The target was a PH domain-containing protein from Flavonifractor, possibly a single domain of it.

Target sequence: MAEAFRPLRTAQDMYDYCKTFQMGTGTFKSWSVKHLSVIEDEVKPNEYILTVFIGICNGFNSAYAITSERIIIAQKNLIGSKVRSISLKFINDISLRKDLLHGYIQVDTMKEQFTVSVLRNCADNIYECIHTALKMAEELSSTKNQTIAAPSAADEIAKFKQLLDNGAITQDEFDAKKRQLLGI

Starting nanobody, numbered sequentially along the chain: QVQLVESGGGPVEAGGSLRLSCAASGRTSRAFYLAWFRQAPGKEREFLSVLFVGGSSASIADSVKGRFTMSRDPAKITVYLQMNGLKPEDTAVYYCAAYRLVLDSGGNIVQGFVDWGQGTQVTVSS

The predicted pose of the binder on its target:
């Protein structure tokens, strides 16, 4: 999992993320990839997945993504797919309760309230990742609204040069990012 | 930015044990995960383990499962790699890394292991 910078985008990316970081109900089956493919199809080009997990709500296993704009809830069954979403602006509260075997993430919104069951050992991680993702989405909105100066291309190139020198990224990855930052 | 400092490396005899430490500081609230990697001379960097910064459950790479465990100090942002049954092929520089989201200048959100420590050398003699 020591990859260069990339968006969390494809069903396989999300599956690998969930396996690596234990974001779900335990064992990840091939059907989990099918739920995640529904998320992949739903996410808009300028929308970014911040975190993703697999959980059970009302007896049904589903994929849950927190994006820069919304929560996406996606499910693939034998005959079709279901998807719904809730804008982050409508979220009132997200809380966690645990018992011996499971964690229960309660999502309270202006439109609906639901509870997602996950494996107890994964629950604290998922809960904290949800809150970190929500905070990041809020910071992104505030930053754009305040016209805060982005770091210059030179500042960003210097930071990425540090990553190259430390071995965190390859020369090819640095060169690609440098071209992106310079608009070439 | 998360500053990471590894310690606890050094020489050890085959079959021995070492405990590596990684102290994290700076803007740690932005880091989702801390991980251990290693790099042997002439080889590519190898993932070893990862743990959510606030959690207790760790994922361990198959290559070291049963010998290495990862844990954290609940009182501070410090993670450990306990290495048992060390073999000469475990000789490498061991790195701590922080996984976080990054907003680039184009407004894109990317994620990955962004912050890295300088590493600590582990040398296992036969």
């Amino acid at each position: 999992m020591a990859e260069a910078f990339r968006p969390l985008r494809t069903a396989q990316d999300m599956y690998d993320y969930c396996k690596t970081f234990q974001m779900g109900t335990g064992t990840f089956k091939s059907w989990s990839v099918k739920h995640l493919s529904v998320i992949e199809d739903e996410v808009k080009p300028n929308e970014y997945i911040l975190t993703v997990f697999i959980g059970i709500c009302n007896g049904f296993n589903s994929a849950y993504a927190i994006t820069s704009e919304r929560i996406i809830i996606a499910q693939k069954n034998l005959i079709g797919s279901k998807v719904r979403s809730i804008s982050l602006k409508f979220i009132n509260d997200i809380s966690l309760r645990k018992d011996l075997l499971h964690g229960y993430i309660q999502v309270d919104t202006m439109k609906e309230q639901f509870t997602v069951s996950v494996l107890r050992n994964c629950a604290d991680n998922i809960y904290e990742c949800i809150h970190t993702a929500l905070k990041m989405a809020e910071e992104l909105s505030s930053t754009k609204n305040q016209t805060i100066a982005a770091p210059s291309a030179a500042d960003e190139i210097a930071k990425f040069k540090q990553l190259l020198d430390n071995g965190a990224i390859t020369q090819d990855e640095f060169d690609a990012k440098k071209r992106q930052l310079l608009g070439i | 930015q998360v500053q990471l400092v590894e310690s606890g490396g050094g020489p050890v005899e085959a079959g021995g044990s070492l405990r590596l430490s990684c102290a994290a500081s700076g803007r740690t609230s932005r880091a989702f995960y801390l991980a251990w990697f290693r790099q042997a001379p002439g080889k590519e960097r190898e993932f070893l383990s990862v743990l959510f910064v606030g959690g207790s459950s760790a994922s361990i790479a198959d290559s070291v499962k049963g010998r290495f465990t990862m844990s954290r100090d609940p009182a501070k942002i410090t993670v450990y790699l306990q290495m048992n049954g060390l073999k000469p092929e475990d000789t490498a520089v061991y790195y701590c890394a922080a996984y976080r989201l990054v907003l680039d200048s184009g407004g894109n959100i990317v994620q990955g292991f962004v912050d890295w420590g300088q590493g600590t050398q582990v040398t296992v003699s036969s």

Nothing here was measured: all structures and binding effects are computational predictions.

## Trial 1: A58G

Consider A58G, in CDR2. Relative to the starting design, predicted affinity was essentially level. The binder's Ala58 had no consistent contact, and glycine only grazed the target's Gln22. Small gains elsewhere, including a hydrogen bond from binder Ser57 to the backbone of target Asn121, brought no clear benefit. The starting design remained the incumbent.

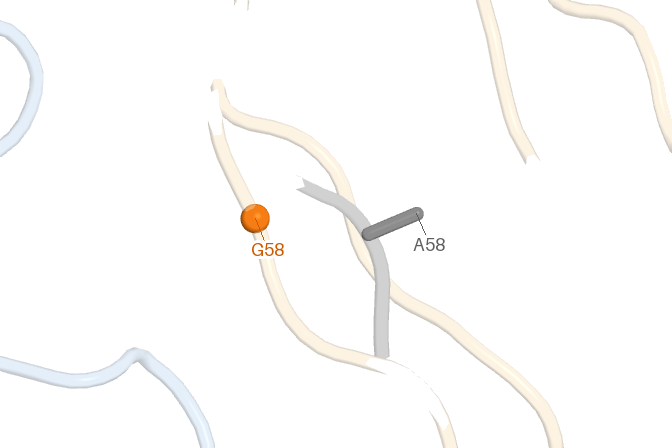
A58G, with no target residue near enough to draw; close-ups show the old side chain in gray, the new in orange and target residues in blue. In every panel, a dashed line is a polar contact in that particular model; the text follows the consensus of the predictions, so the two can differ.

## Trial 2: R100E+F113V

R100E+F113V, both in CDR3, seemed to diminish predicted affinity sharply and was dropped. The binder's Arg100 had no regular target contact, and Phe113 only brushed the target's Ala2 and Phe5. The variant could not be placed reliably. Reversing a charge or removing a ring may have disturbed the loop, but the contacts did not explain the loss.

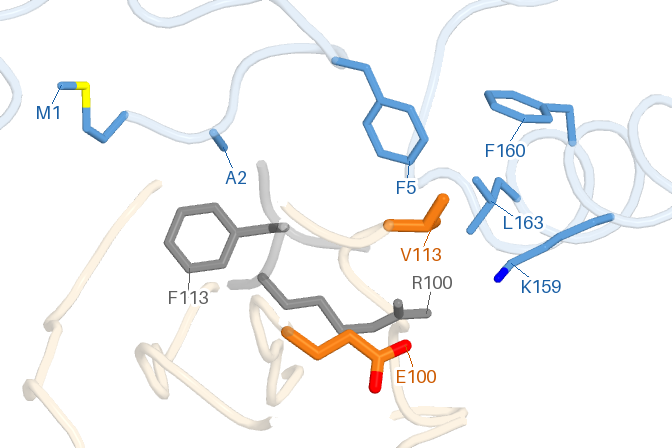
R100E+F113V laid onto the earlier pose, near target residues including Ala2, Phe5 and Phe160.

## Trial 3: Y33N+Y99G

Due to Y33N+Y99G, the predicted interaction was severely undermined, and neither change was kept. The binder's Tyr33 (CDR1) had hydrogen-bonded to target Tyr17 and rested against Phe21 and Cys129, while its Tyr99 (CDR3) also met Phe21. No trustworthy pose emerged. Removing both rings probably left this hydrophobic patch poorly covered.

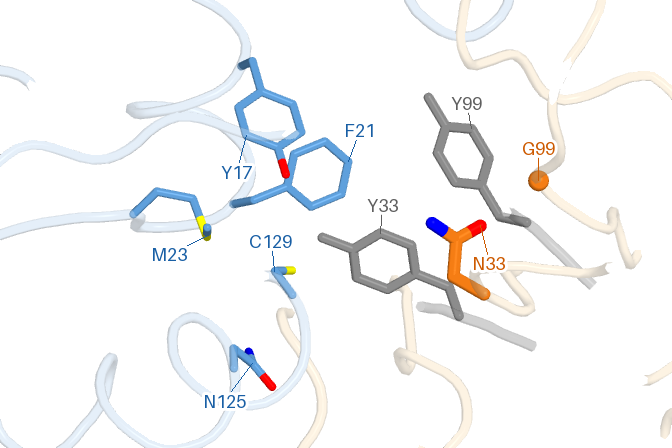
Y33N+Y99G beside the target's Tyr17, Phe21 and Cys129.

## Trial 4: Y33F+G54R

Consider Y33F+G54R. Predicted affinity was raised, and this design became the incumbent. The binder's Phe33 gave up the hydrogen bond to target Tyr17 but stayed against Phe21 and Cys129, suggesting that the hydroxyl was dispensable. In CDR2, where glycine had made no lasting contact, Arg54 reached out to hydrogen-bond with target Thr132. The pose also moved, and the gain could not be assigned to either change alone.

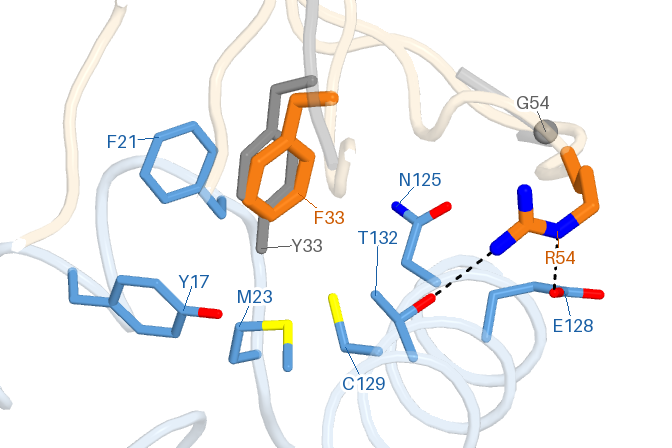
Y33F+G54R with target residues including Tyr17, Phe21, Glu128, Cys129 and Thr132.

## Trial 5: F33Q

F33Q seemed to leave predicted affinity intact, so the incumbent kept Phe33. Glutamine still lay against the target's Phe21 but lost Cys129. Elsewhere the binder gained contacts, including Phe47 with target Thr20 and Leu103 with target Glu139, which may have compensated. A ring was apparently not essential at this position.

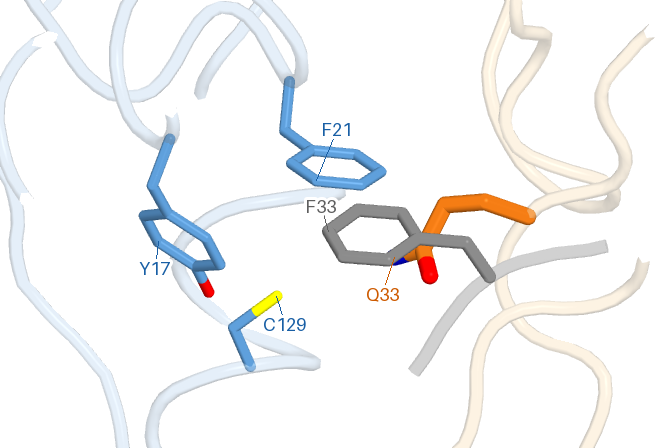
F33Q beside the target's Tyr17, Phe21 and Cys129.

## Trial 6: F33N+Q111N

Due to F33N+Q111N, the modelled interaction was badly undermined, and the pair was discarded. The binder's Gln111 had tied CDR3 to the target through a main-chain hydrogen bond with Arg6, contact with Leu8 and hydrogen bonds to the backbone of Ile49 and Leu50. The variant had no dependable pose. Asparagine, one methylene shorter, may have fallen short of that backbone, though the loss of Phe33 could also have been responsible.

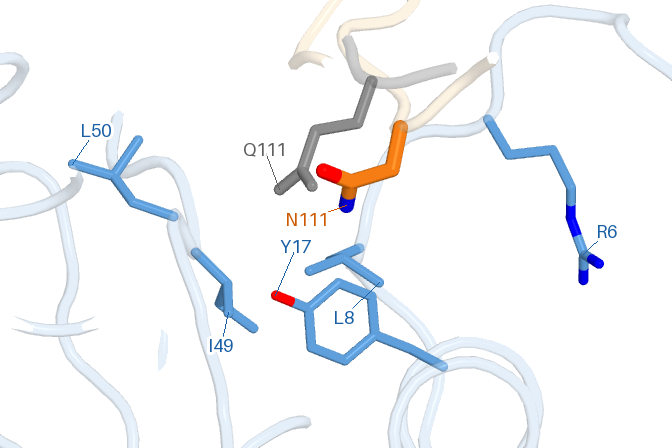
Q111N laid onto the earlier pose, near the target's Arg6, Leu8, Ile49 and Leu50.

## Trial 7: I109R

Consider I109R, in CDR3. Predicted affinity was greatly lowered, and the incumbent stood. The binder's Ile109 had nestled against the target's Tyr48 and Leu140, whereas arginine kept only Tyr48. The pose shifted, and neighbouring binder residues lost contacts too: Asn108 its hydrogen bond to target Tyr48, and Val110 its hold on target Phe5. A long, charged side chain probably suited this nonpolar site poorly.

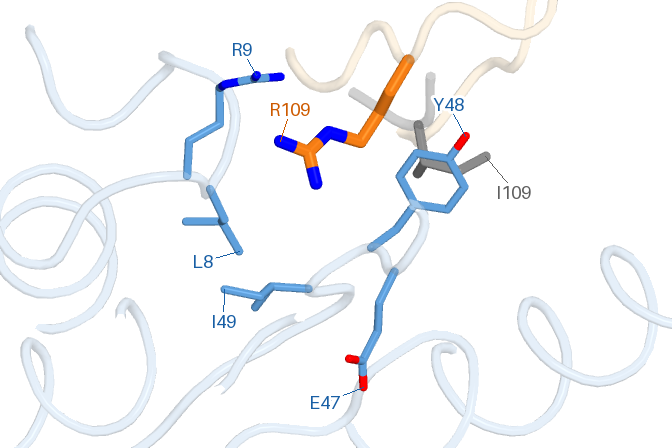
I109R, with the old binder laid onto the new pose, near the target's Leu8, Glu47, Tyr48 and Ile49.

## Trial 8: F32Y+Y99F

F32Y+Y99F seemed to diminish predicted affinity steeply and was not carried forward. The binder's Phe32 (CDR1) had sat against target Thr132, and its Tyr99 against target Tyr17 and Phe21. Although the changes only added one hydroxyl and removed another, no convincing pose was found. The old contacts did not reveal which mattered.

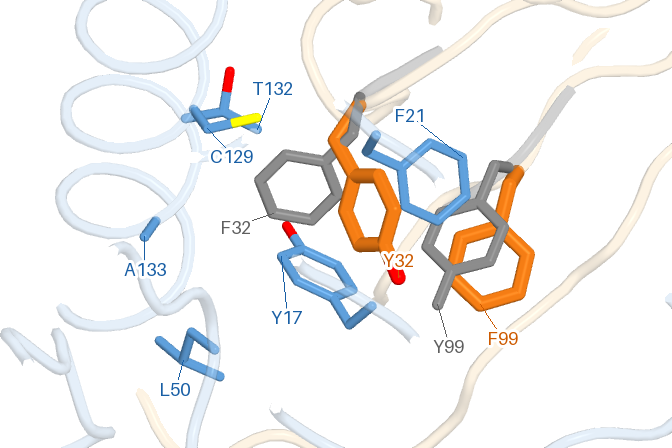
F32Y+Y99F laid onto the earlier pose, near the target's Tyr17, Phe21, Cys129 and Thr132.

## Trial 9: I109S

Due to I109S, the predicted interaction was heavily undermined, so Ile109 stayed. With serine, the binder could not be positioned with any certainty. A small polar side chain presumably could not replace isoleucine's hydrophobic contact with the target's Tyr48 and Leu140.

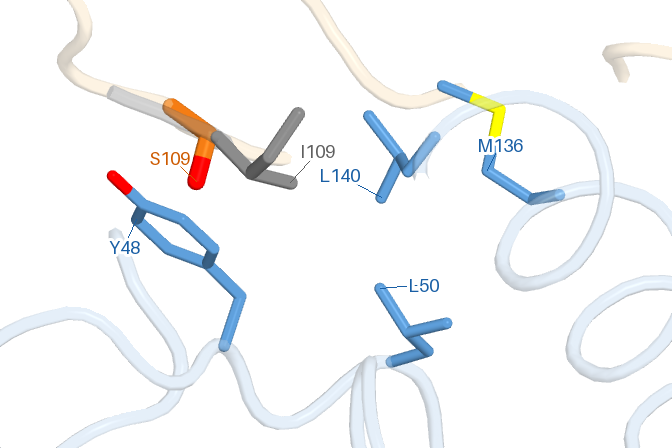
I109S laid onto the earlier pose, near the target's Tyr48, Leu50, Met136 and Leu140.

## Trial 10: F52W+I109N

Consider F52W+I109N. Predicted affinity was lowered by a wide margin, and both changes were dropped. In the binder's CDR2, tryptophan kept phenylalanine's contacts with target Asp124 and Asn125 but traded Cys129 for Glu128. Asn109 held target Tyr48 and lost Leu140 as the pose moved. The earlier results at position 109 made I109N a sufficient explanation, leaving the effect of tryptophan unknown.

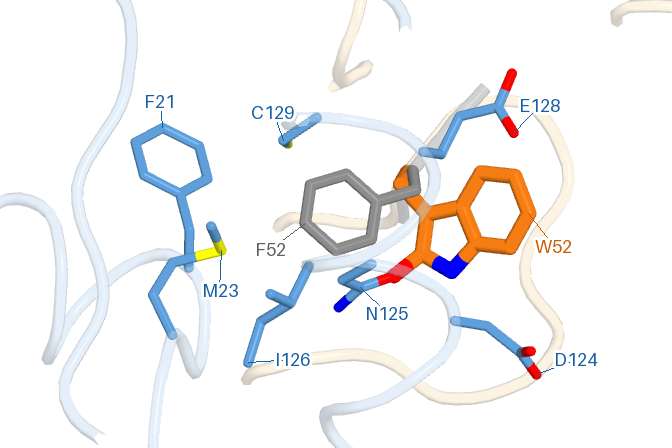
F52W beside the target's Asp124, Asn125, Glu128 and Cys129.

## Trial 11: A31I+S59T

A31I+S59T seemed to enhance predicted affinity, and both changes entered the incumbent. The binder's Ser59 (CDR2) had only skimmed target Thr20 and Gln22. Threonine, with its extra methyl group, settled against Thr20 and hydrogen-bonded to its backbone, and the binder's Phe47 and Val50 reached Thr20 as well. In CDR1, Ile31 lost alanine's faint contact with target Thr132. The contacts pointed to S59T, though it was not tested alone.

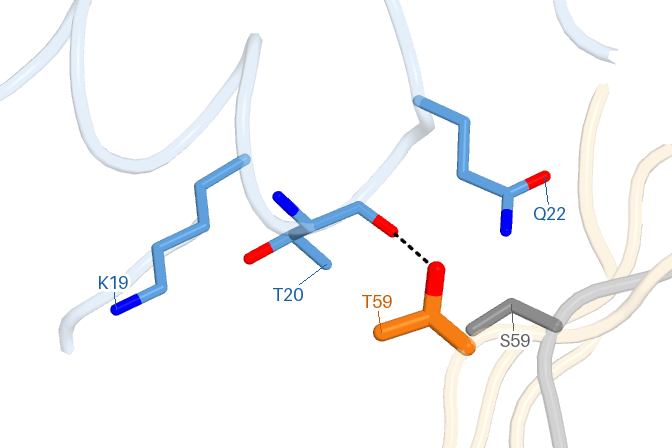
S59T beside the target's Lys19, Thr20 and Gln22.

## Trial 12: T59S+V102T

Due to T59S+V102T, the modelled interaction was greatly undermined, and the incumbent was retained. The binder's Ser59 still touched target Thr20 but lost the backbone hydrogen bond, and in the altered pose its Phe47 and Val50 left Thr20. In CDR3, Thr102 grazed target Met136 just as valine had. This fitted a role for Thr59, although V102T could have contributed.

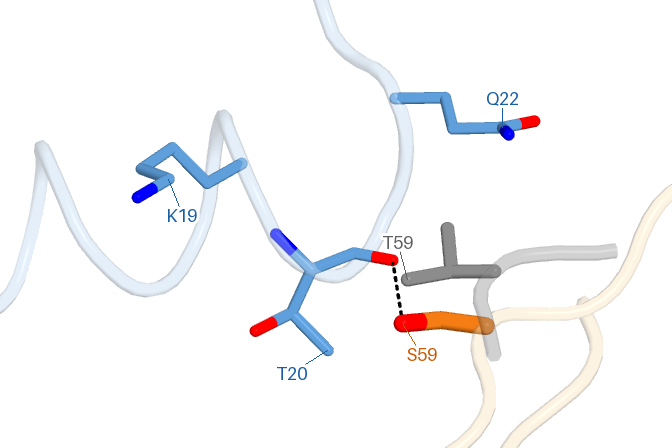
T59S beside the target's Lys19, Thr20 and Gln22.

## Trial 13: R54A

Consider R54A. Predicted affinity was lowered, so Arg54 was kept. In the incumbent, this binder arginine formed a salt bridge with the target's Glu128. Alanine touched Glu128 but could not pair with its charge. The pose shifted, and the binder's Phe47, Val50 and Thr59 lost interactions with target Thr20, suggesting that arginine helped hold CDR2 in place.

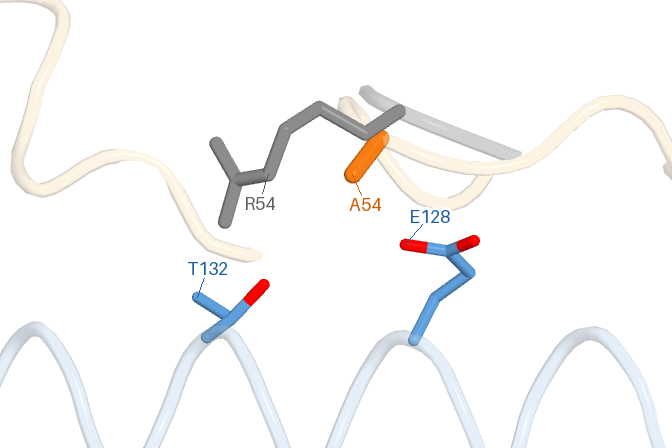
R54A, with the old binder laid onto the new pose, near the target's Glu128 and Thr132.

## Trial 14: F52N

F52N seemed to enhance predicted affinity greatly, and the variant became the incumbent. The binder's Phe52 had lain against the target's Asp124, Asn125 and Glu128, a polar stretch of helix, while asparagine touched only Asn125. In the new pose, binder Ser56 hydrogen-bonded to target Asp124 and binder Phe33 reached target Tyr17. The binder's Arg54 stayed against Glu128 but lost its salt bridge. Replacing the bulky ring with a small amide probably let CDR2 settle better on this surface.

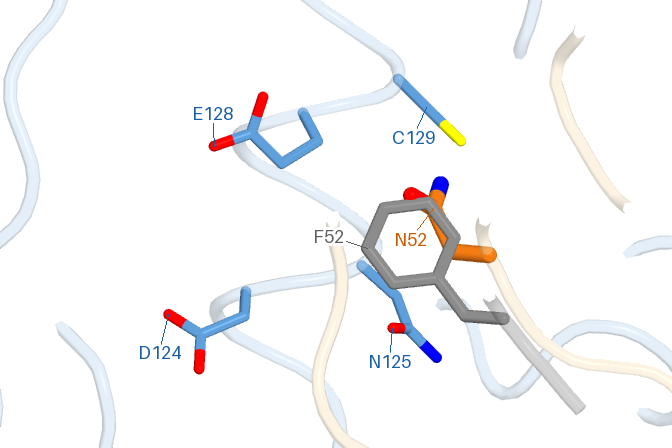
F52N beside the target's Asp124, Asn125, Glu128 and Cys129.

## Trial 15: G55L+I109F

Due to G55L+I109F, the predicted interaction was strongly undermined, and neither change was adopted. The binder's Leu55 pressed against target Asp124, Asn125 and Glu128, which glycine had scarcely reached. Its Phe109 kept target Tyr48 and Leu140 and added Phe160, Leu163 and Ile169. Despite this wider contact, the pose moved, parting binder Phe33 from target Tyr17 and binder Val50 from target Thr20. Either leucine on a polar surface or excess bulk at position 109 could have been the cause.

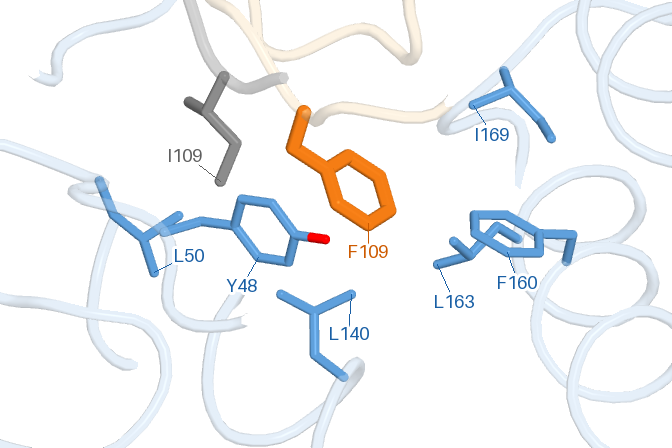
I109F among the target's Tyr48, Leu140, Phe160, Leu163 and Ile169.

## Trial 16: F32L+F33N

Consider F32L+F33N. Predicted affinity was lowered drastically, and the incumbent was unchanged. The binder's Leu32 kept target Cys129 and Thr132 but lost Met136, while its Asn33 kept target Phe21 but lost Tyr17 and Cys129. The pose shifted, and binder Ser56 came away from target Asp124. Shrinking both CDR1 side chains probably left the hydrophobic surface underfilled.

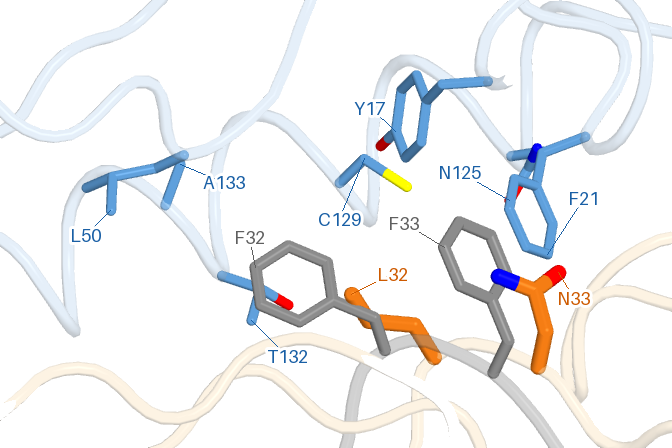
F32L+F33N beside the target's Tyr17, Phe21, Cys129 and Thr132.

## What the predictions favored

The best design came from trial 14 and carried A31I+Y33F+F52N+G54R+S59T. It had a confidently modelled interface and was predicted to bind far better than the starting design.

Final sequence: QVQLVESGGGPVEAGGSLRLSCAASGRTSRIFFLAWFRQAPGKEREFLSVLNVRGSSATIADSVKGRFTMSRDPAKITVYLQMNGLKPEDTAVYYCAAYRLVLDSGGNIVQGFVDWGQGTQVTVSS

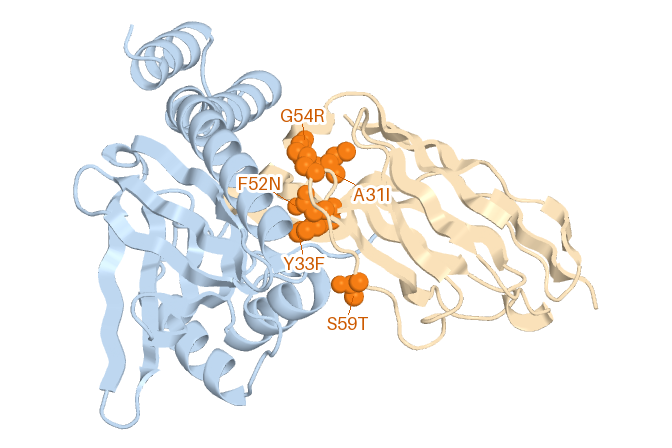
The whole final complex, with the target in pale blue, the binder in pale orange and side chains that differ from the start as orange spheres.

The predictions favored covering the target's Tyr17, Phe21, Cys129 and Met136 with the binder's aromatic Phe32, Phe33 and Tyr99. Glutamine was tolerated at 33, whereas asparagine there appeared only in much poorer double variants. In CDR3, they favored the medium-sized, hydrophobic Ile109 against target Tyr48 and Leu140. The binder's Gln111, bonded to the target backbone, and Arg30, paired with target Glu139, also belonged to this interface, though neither was tested alone.

For CDR2, the predictions favored polar side chains: a small amide at 52 against target Asn125, arginine over alanine at 54 beside target Glu128 and, less certainly, threonine at 59 by target Thr20. They argued against phenylalanine at 52, charged or small polar residues at 109, and stripping rings in pairs from the hydrophobic patch. Extra bulk that merely widened the contact area was no guarantee of better predicted binding.